# Fitting a minibinder to a Pseudomonas DUF3304 protein

The surface this binder covers is a spread of short strands and glycine-rich loops, with a helical patch to one side. It belongs to a DUF3304 domain-containing protein from Pseudomonas. Nothing here is tested in a lab: the structures and all effects on binding are computed.

Target: MSKEKGNVRRQWAVGSLLLLLAGCSPGTPKYLGGNLNAVNHTSAAINSFSVNGYGGGNASPNGYGGGVCCVMLPSQWSPGLKFKVEWETDPNPNAKIKRKTSGYGFDPDAYAEHKAKYQQYTAIVELPPYETESLCSLKIHFLPCNQVRATTACMAYGQPGYPINDPLNMKEPAVCPK

Starting binder: NKLEKGFEELRKMQKEKQKLKEQFQEENGKEDFYDLFDEDDEDDPPPIKILKEMNKKLKKLFQKIKKLQ

Modelled complex:
């Protein structure tokens, strides 16, 4: 196939001039955005979590959560890029909480006692390299011993090539490693 | 600048949604509020409809932020 570019189009000349003048072409965005997803490998419920202040919602015990809009990440990954993950757990997600005798909602004292057992955690997480052009989602894995891992892989947890292969149902060890 | 104000608005709306969800959970129980999907369902209880509308507003704000850059 021979080249036809130079002798066919006045539009090529105009287009070439615009490209030369547009040293500020519409370029790569400074930030990528995507859904926050959670995979909770622990028997505690995740009441809420955030990544760099972007809220991710909740996640069920030994289950999933998130799928909410949205986290913003820098479009340019660099070595040592770290994000702050904050979360709150309910360690007794199946506890029976006394309800009001009138029938609506939880007894305030019983619910306050239940909430008093919630735990708050923070972790600094590194991301592996990701594509500079688009983000499918940011997936946060909550693991035993308050460990957190993150991935931007585009396939779902449990699919071939997914980088985190810990089973969904994990037990807390009696003593967490340092 | 407008981009940073957009990020702040997004985070604020996410926090407001979480606070409202927590209020609904106190009144109704926690189990019904995991893994909410965006699709409208005429049989959804009012708390779920409200949270789904907030998800739609978040997506619109996100699209607006994307256009700023």
């Amino acid at each position: 196939m021979s080249k036809e570019k130079g002798n066919v189009r006045r539009q090529w000349a105009v287009g070439s001039l615009l490209l030369l003048l547009a040293g500020c072409s519409p370029g790569t965005p400074k930030y990528l955005g995507g859904n926050l997803n959670a995979v909770n490998h622990t028997s505690a419920a995740i009441n809420s979590f955030s990544v760099n202040g972007y809220g991710g919602g909740n996640a069920s015990p030994n289950g999933y959560g998130g799928g909410v809009c949205c986290v913003m990440l820098p479009s340019q990954w660099s070595p040592g890029l770290k994000f702050k993950v904050e979360w709150e757990t309910d360690p007794n997600p199946n506890a029976k909480i006394k309800r009001k005798t009138s029938g609506y909602g939880f007894d305030p004292d019983a619910y306050a006692e239940h909430k008093a057992k919630y735990q708050q955690y923070t972790a600094i997480v590194e991301l592996p390299p990701y594509e500079t052009e688009s983000l499918c989602s940011l997936k946060i894995h909550f693991l035993p011993c308050n460990q957190v891992r993150a991935t931007t892989a585009c396939m779902a947890y449990g699919q071939p090539g997914y980088p985190i292969n810990d089973p969904l149902n994990m037990k807390e060890p009696a003593v967490c490693p340092k | 600048n407008k981009l940073e104000k957009g990020f702040e608005e997004l985070r604020k709306m996410q926090k407001e949604k979480q606070k409202l969800k927590e209020q609904f959970q106190e009144e109704n129980g926690k189990e019904d509020f995991y893994d909410l999907f965006d699709e409208d369902d005429e049989d959804d209880p009012p708390p779920i409809k409200i949270l789904k509308e907030m998800n739609k507003k978040l997506k619109k704000l996100f699209q607006k932020i994307k256009k700023l850059q």

The 69-residue binder has two helices joined by a long loop. Each step makes one or more replacements in the best design so far and is compared with it.

## Step 1

Q: Does I to V at position 65 sacrifice predicted binding strength?

A: Yes, a great deal, so I65 stays. This second-helix residue only grazes target M72, and valine has no lasting contact. So small a change at the interface hardly explains the loss.

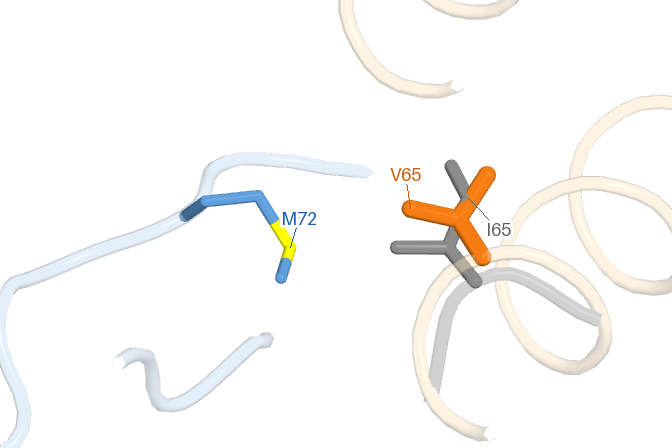
I to V at position 65 near target M72, with the old side chain gray, the new one orange and target residues blue. Here and below, any dashes link polar atoms that lie close in one sampled model; the text goes by what most predictions agree on, which may be fewer bonds.

## Step 2

Q: Is Q to K at position 25 an upgrade for predicted binding?

A: Yes, and it carries forward. In the first helix, glutamine brushes target N58 and F106, while lysine brushes N47, F106, Y111 and Y118. The gain may come from its neighbors: binder E22 now hydrogen-bonds to target Y111, and the backbone of binder N28 and G29 to target R99, although binder K30 loses its salt bridge.

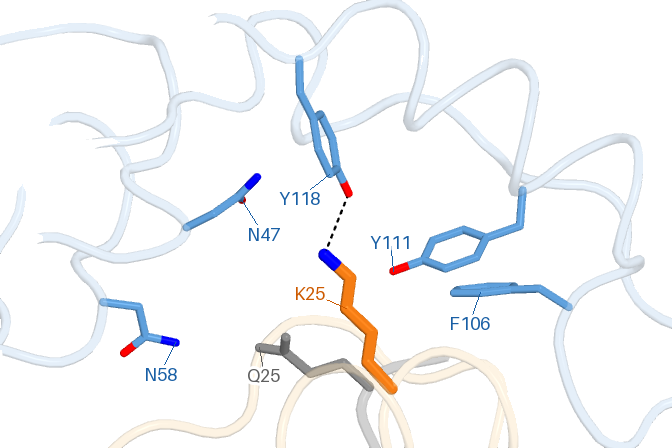
Q to K at position 25, with target N47, N58, F106, Y111 and Y118.

## Step 3

Q: Which way does modelled binding move with K to F at position 17, K to Q at 21 and L to M at 58?

A: Upward, and all three carry forward. The old residues barely reach the target. Now F17 and M58, from opposite helices, rest against target V68, while Q21 hydrogen-bonds to the side chain and backbone of target N58. Binder K25 also gains a salt bridge to target D90. Greasy cover for a valine and a polar partner for an asparagine both make sense, but the credit is shared.

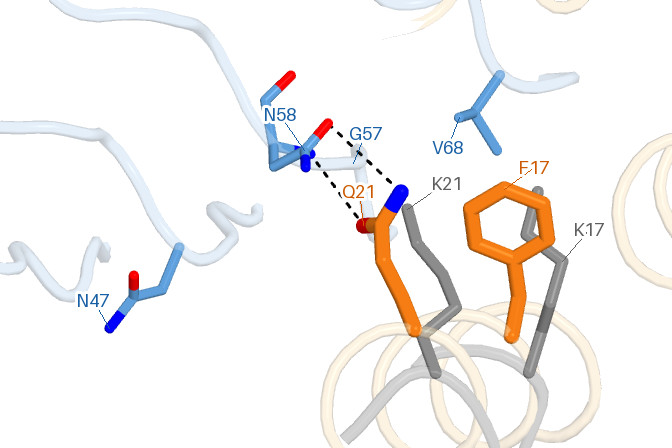
K to Q at position 21 and K to F at 17, with target G57, N58 and V68.

## Step 4

Q: R to E at position 11, F to Q at 33 and Q to Y at 69: is predicted binding tighter, looser or the same?

A: Much looser, so none stays. E11 abandons arginine's hold on target G53 and Y54. Q33 hydrogen-bonds to target N58 but gives up most of the ring's broad contact. Y69 loses the hydrogen bonds to the backbone of target K30 and Y31. Any of these could matter.

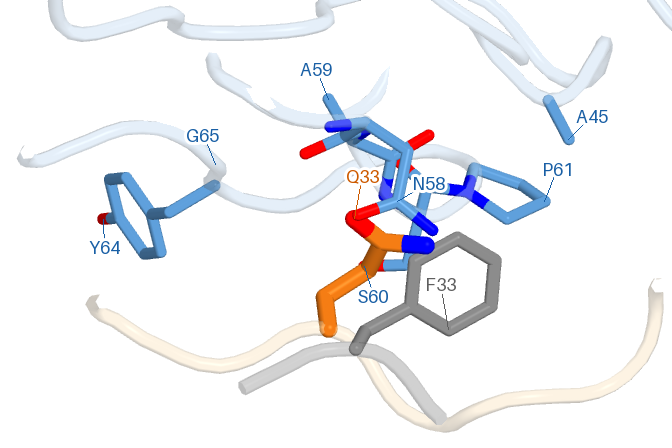
F to Q at position 33, with target A45, N58, A59, S60 and P61.

## Step 5

Q: How does predicted affinity change with N to Y at position 55?

A: It falls sharply, and N55 stays. This second-helix asparagine hydrogen-bonds to the backbone of target C69. Tyrosine instead bonds to target N35 and leans on V68 and C69, while binder Q21 loses its bonds to target N58. The new contacts apparently cannot replace the old ones.

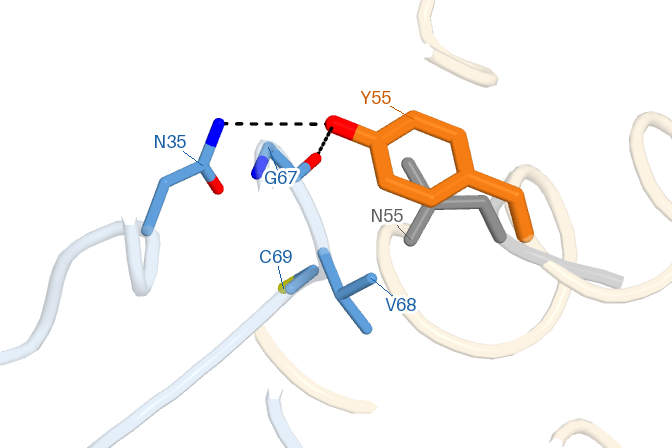
N to Y at position 55, with target N35, V68 and C69.

## Step 6

Q: Do E to F at position 26, N to T at 28 and F to Y at 33 sacrifice predicted strength?

A: No, it is roughly preserved, and the best design so far stands. F26 adds contact with target F106 and P108, T28 drops a hydrogen bond to target Y104, and Y33 sits much as phenylalanine does. Gains and losses may cancel, or all be small.

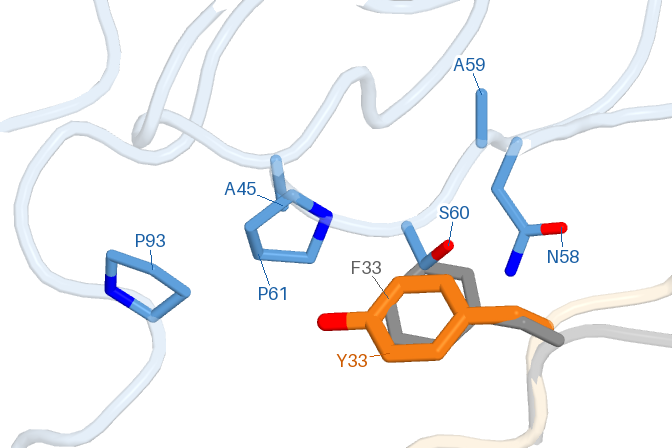
F to Y at position 33, with target A45, N58, A59, S60 and P61.

## Step 7

Q: Are R to K at position 11, E to F at 26 and F to Y at 33 a predicted upgrade?

A: No, they are a sideways move and are not kept. K11 still lies along target G53 and Y54, trading a hydrogen bond to Y54 for one to the N52 backbone. F26 again adds contact, and Y33 loses only target A45. Lysine seems a reasonable stand-in for arginine.

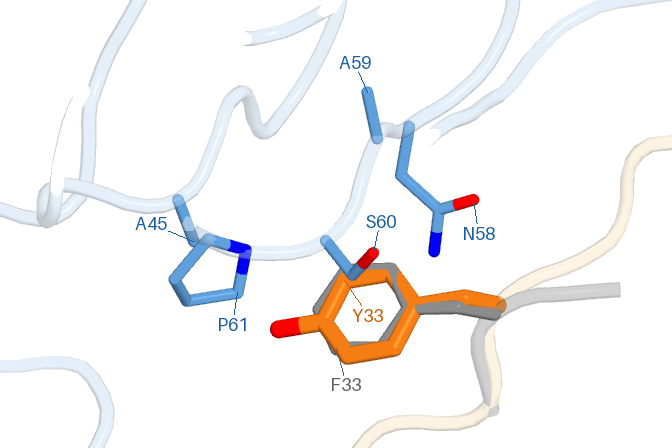
F to Y at position 33, beside target A45 and N58 through P61.

## Step 8

Q: Where does computed binding go with K to D at position 25, Y to R at 34 and Q to K at 69?

A: Downward, so all are dropped. D25 loses the salt bridge to target D90, now a like charge, and the hydrogen bond to Y118. K69 lets go of target P29 through Y31. Position 34 only skims target G66 either way, making the other two likelier causes.

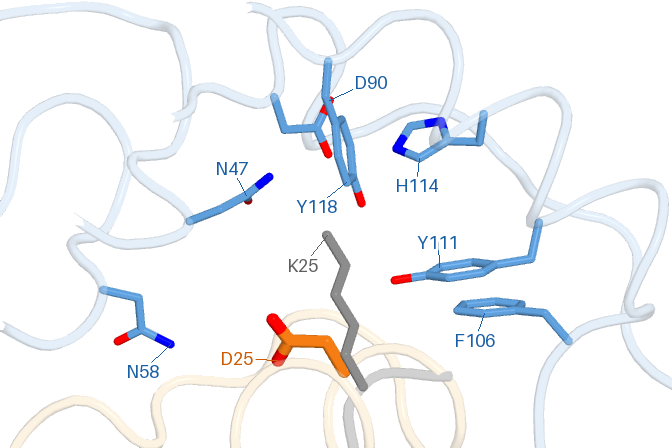
K to D at position 25, with target D90, F106, Y111 and Y118.

## Step 9

Q: What is the predicted verdict on F to Y at position 33 alone: tighter, looser or the same?

A: About the same, and F33 stays. Both rings lie across target N58 through P61, though tyrosine loses A45. The hydroxyl appears to add nothing useful.

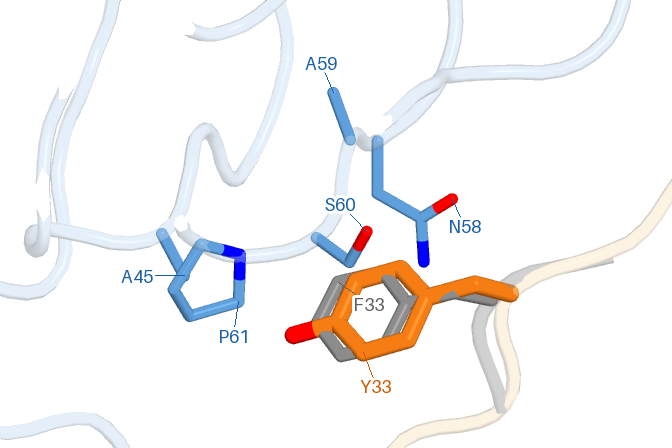
F to Y at position 33, near target A45, N58, A59, S60 and P61.

## Step 10

Q: What does R to L at position 11 do to predicted affinity?

A: It falls, so R11 stays. Leucine still touches target Y54 but loses G53 and the hydrogen bond. Together with the lysine and glutamate variants, this suggests a preference for a long, positive hydrogen-bond donor.

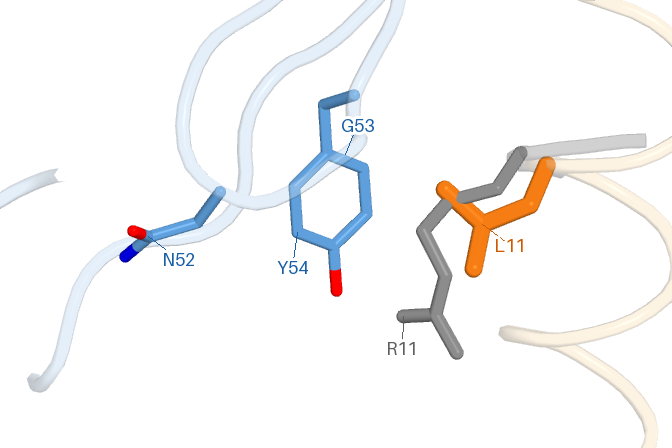
R to L at position 11, with target N52, G53 and Y54.

## Step 11

Q: Do Q to F at position 18, F to L at 33 and K to F at 59 cost predicted strength?

A: Yes, heavily, and none is kept. F18 covers target G55 through G57 and V68, but cannot make glutamine's hydrogen bonds to the F49 and G56 backbone. L33 loses the ring's broad contact, while F59 touches target C69 as lysine does. The blame cannot be separated.

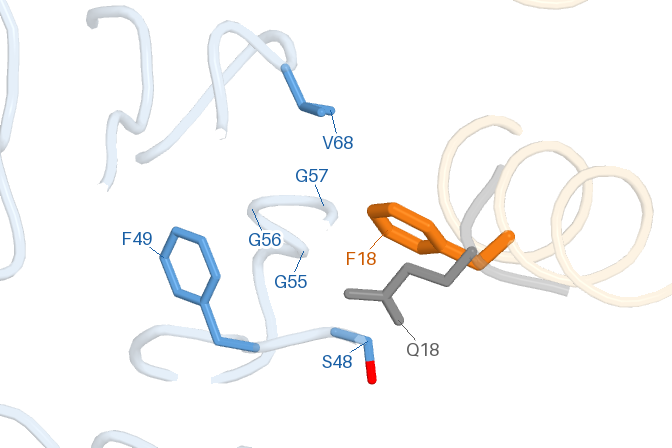
Q to F at position 18, with target F49, G55, G56, G57 and V68.

## Step 12

Q: Are L to F at position 10, Q to M at 18 and E to S at 31 an upgrade for modelled binding?

A: No, they are a large downgrade and are discarded. F10 extends beyond target Y54 to C69 and C70, but M18 loses glutamine's bonds to the target backbone, and S31 loses a bond to target N58. Extra nonpolar contact seems a poor exchange.

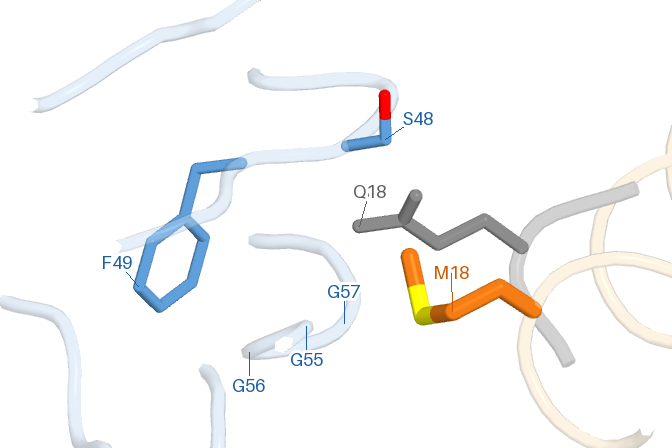
Q to M at position 18, with target S48, F49, G55 and G56.

## Step 13

Q: Which direction does predicted binding take with F to Y at position 17, Q to Y at 18 and F to H at 33?

A: Steeply downward, so none stays. Y17 keeps target V68, and Y18 retains the bonds to the F49 and G56 backbone, adding G57. Those bonds alone are evidently not enough. H33 loses the broad loop contact and binder Q21 loses its bonds to target N58, either of which may contribute.

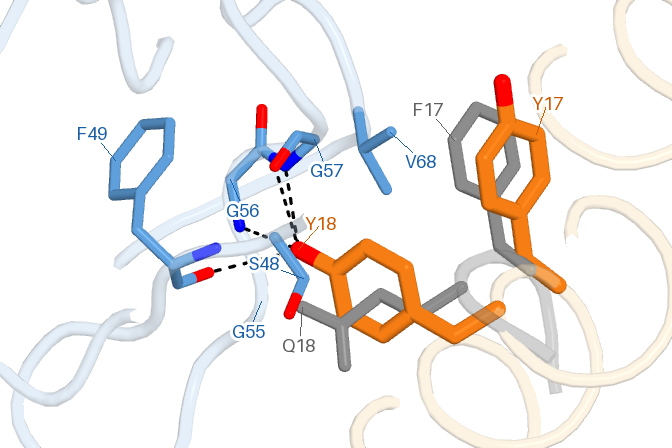
Q to Y at position 18 and F to Y at 17, with target F49, G56, G57 and V68.

## Step 14

Q: Y to F at position 34: is computed binding tighter, looser or the same?

A: Much the same, and Y34 stays. In the binder's loop, tyrosine just skims target G66. Phenylalanine settles against G66 and V68, and its backbone bonds to N58 and G66. The added contacts bring no clear benefit.

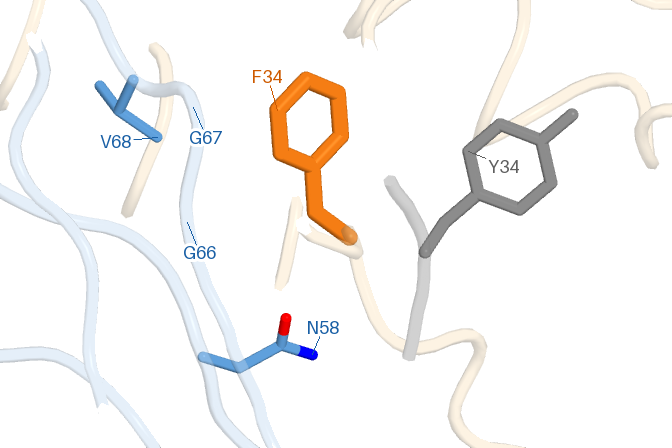
Y to F at position 34, with target N58, G66 and V68.

## Step 15

Q: How does predicted affinity respond to E to Y at position 22, G to K at 29 and N to L at 55?

A: It falls, and the set is dropped. Y22 touches target Y118 but forfeits a salt bridge to K115 and a hydrogen bond to Y111. K29 loses the backbone bond to target R99, and L55 swaps the C69 bond for contact with V68. Each gives up a polar link, which may explain the decline.

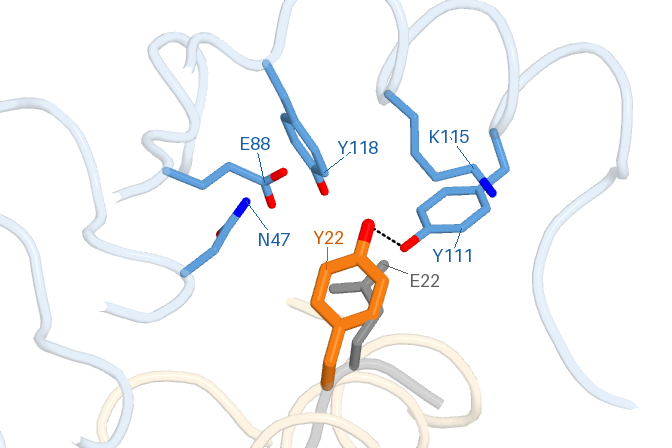
E to Y at position 22, with target Y111, K115 and Y118.

## Step 16

Q: Do F to R at position 7, E to P at 22 and E to D at 26 sacrifice predicted strength?

A: Yes, severely, so none is kept. R7 hydrogen-bonds to target Y31 and Y54 but leaves M72. P22 loses target Y111 and K115, and D26 loses F106 and Y111. Proline may also distort the first helix.

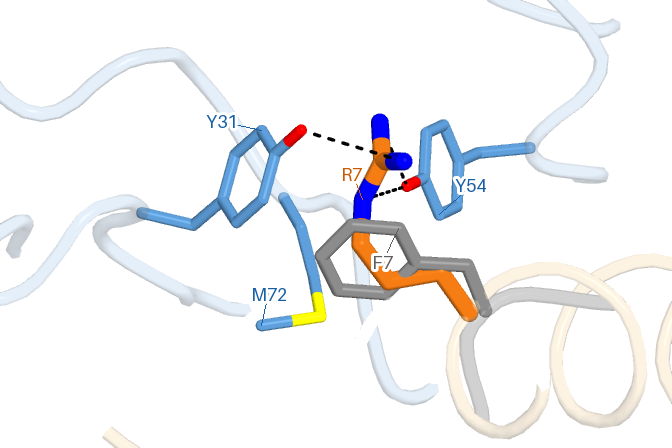
F to R at position 7, with target Y31, Y54 and M72.

## Step 17

Q: Is N to G at position 55 a predicted upgrade?

A: No, it is a downgrade, and N55 stays. Glycine makes no lasting contact, and binder Q21 again loses target N58. Tyrosine, leucine and glycine all lack the bond to the target C69 backbone, so it probably matters more than size alone.

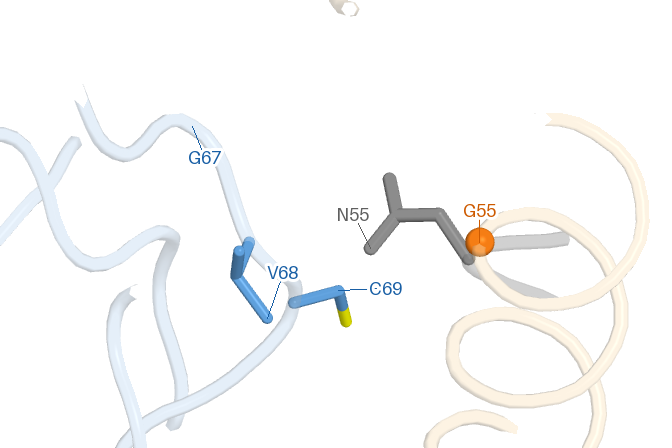
N to G at position 55, with target G67, V68 and C69.

## What this target wants

The best design overall comes from step 3 and carries F17, Q21, K25 and M58. It is predicted to bind far better than the start, with a confidently modelled interface.

Final binder: NKLEKGFEELRKMQKEFQKLQEQFKEENGKEDFYDLFDEDDEDDPPPIKILKEMNKKMKKLFQKIKKLQ

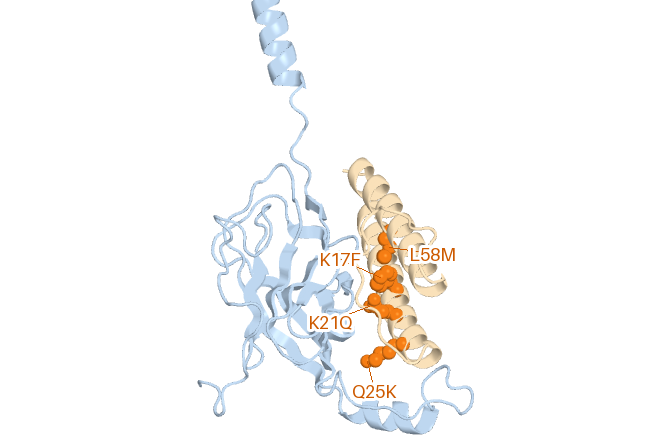
The final complex, with the target pale blue, the binder pale orange and side chains that differ from the start as orange spheres.

The predictions favor nonpolar cover for the target's hydrophobic spots: binder F7 and F62 at target M72, F17 and M58 at V68, and phenylalanine or tyrosine at position 33 across N58 through P61.

Around the exposed target backbone, they favor amide side chains: binder Q14, Q18, Q21, N55 and Q69. Among these, only N55 is tested alone, and Q14 is never varied.

They also favor arginine or lysine at binder position 11 beside target Y54, and matched charges, with binder K25 facing target D90 and binder E22 facing target K115.

The things to avoid, on these predictions, are shortening binder I65, replacing N55 and putting leucine at position 11. Grouped replacements also caution against bulky or nonpolar residues at 18, losing the six-membered ring at 33, an acid at 25 and proline at 22.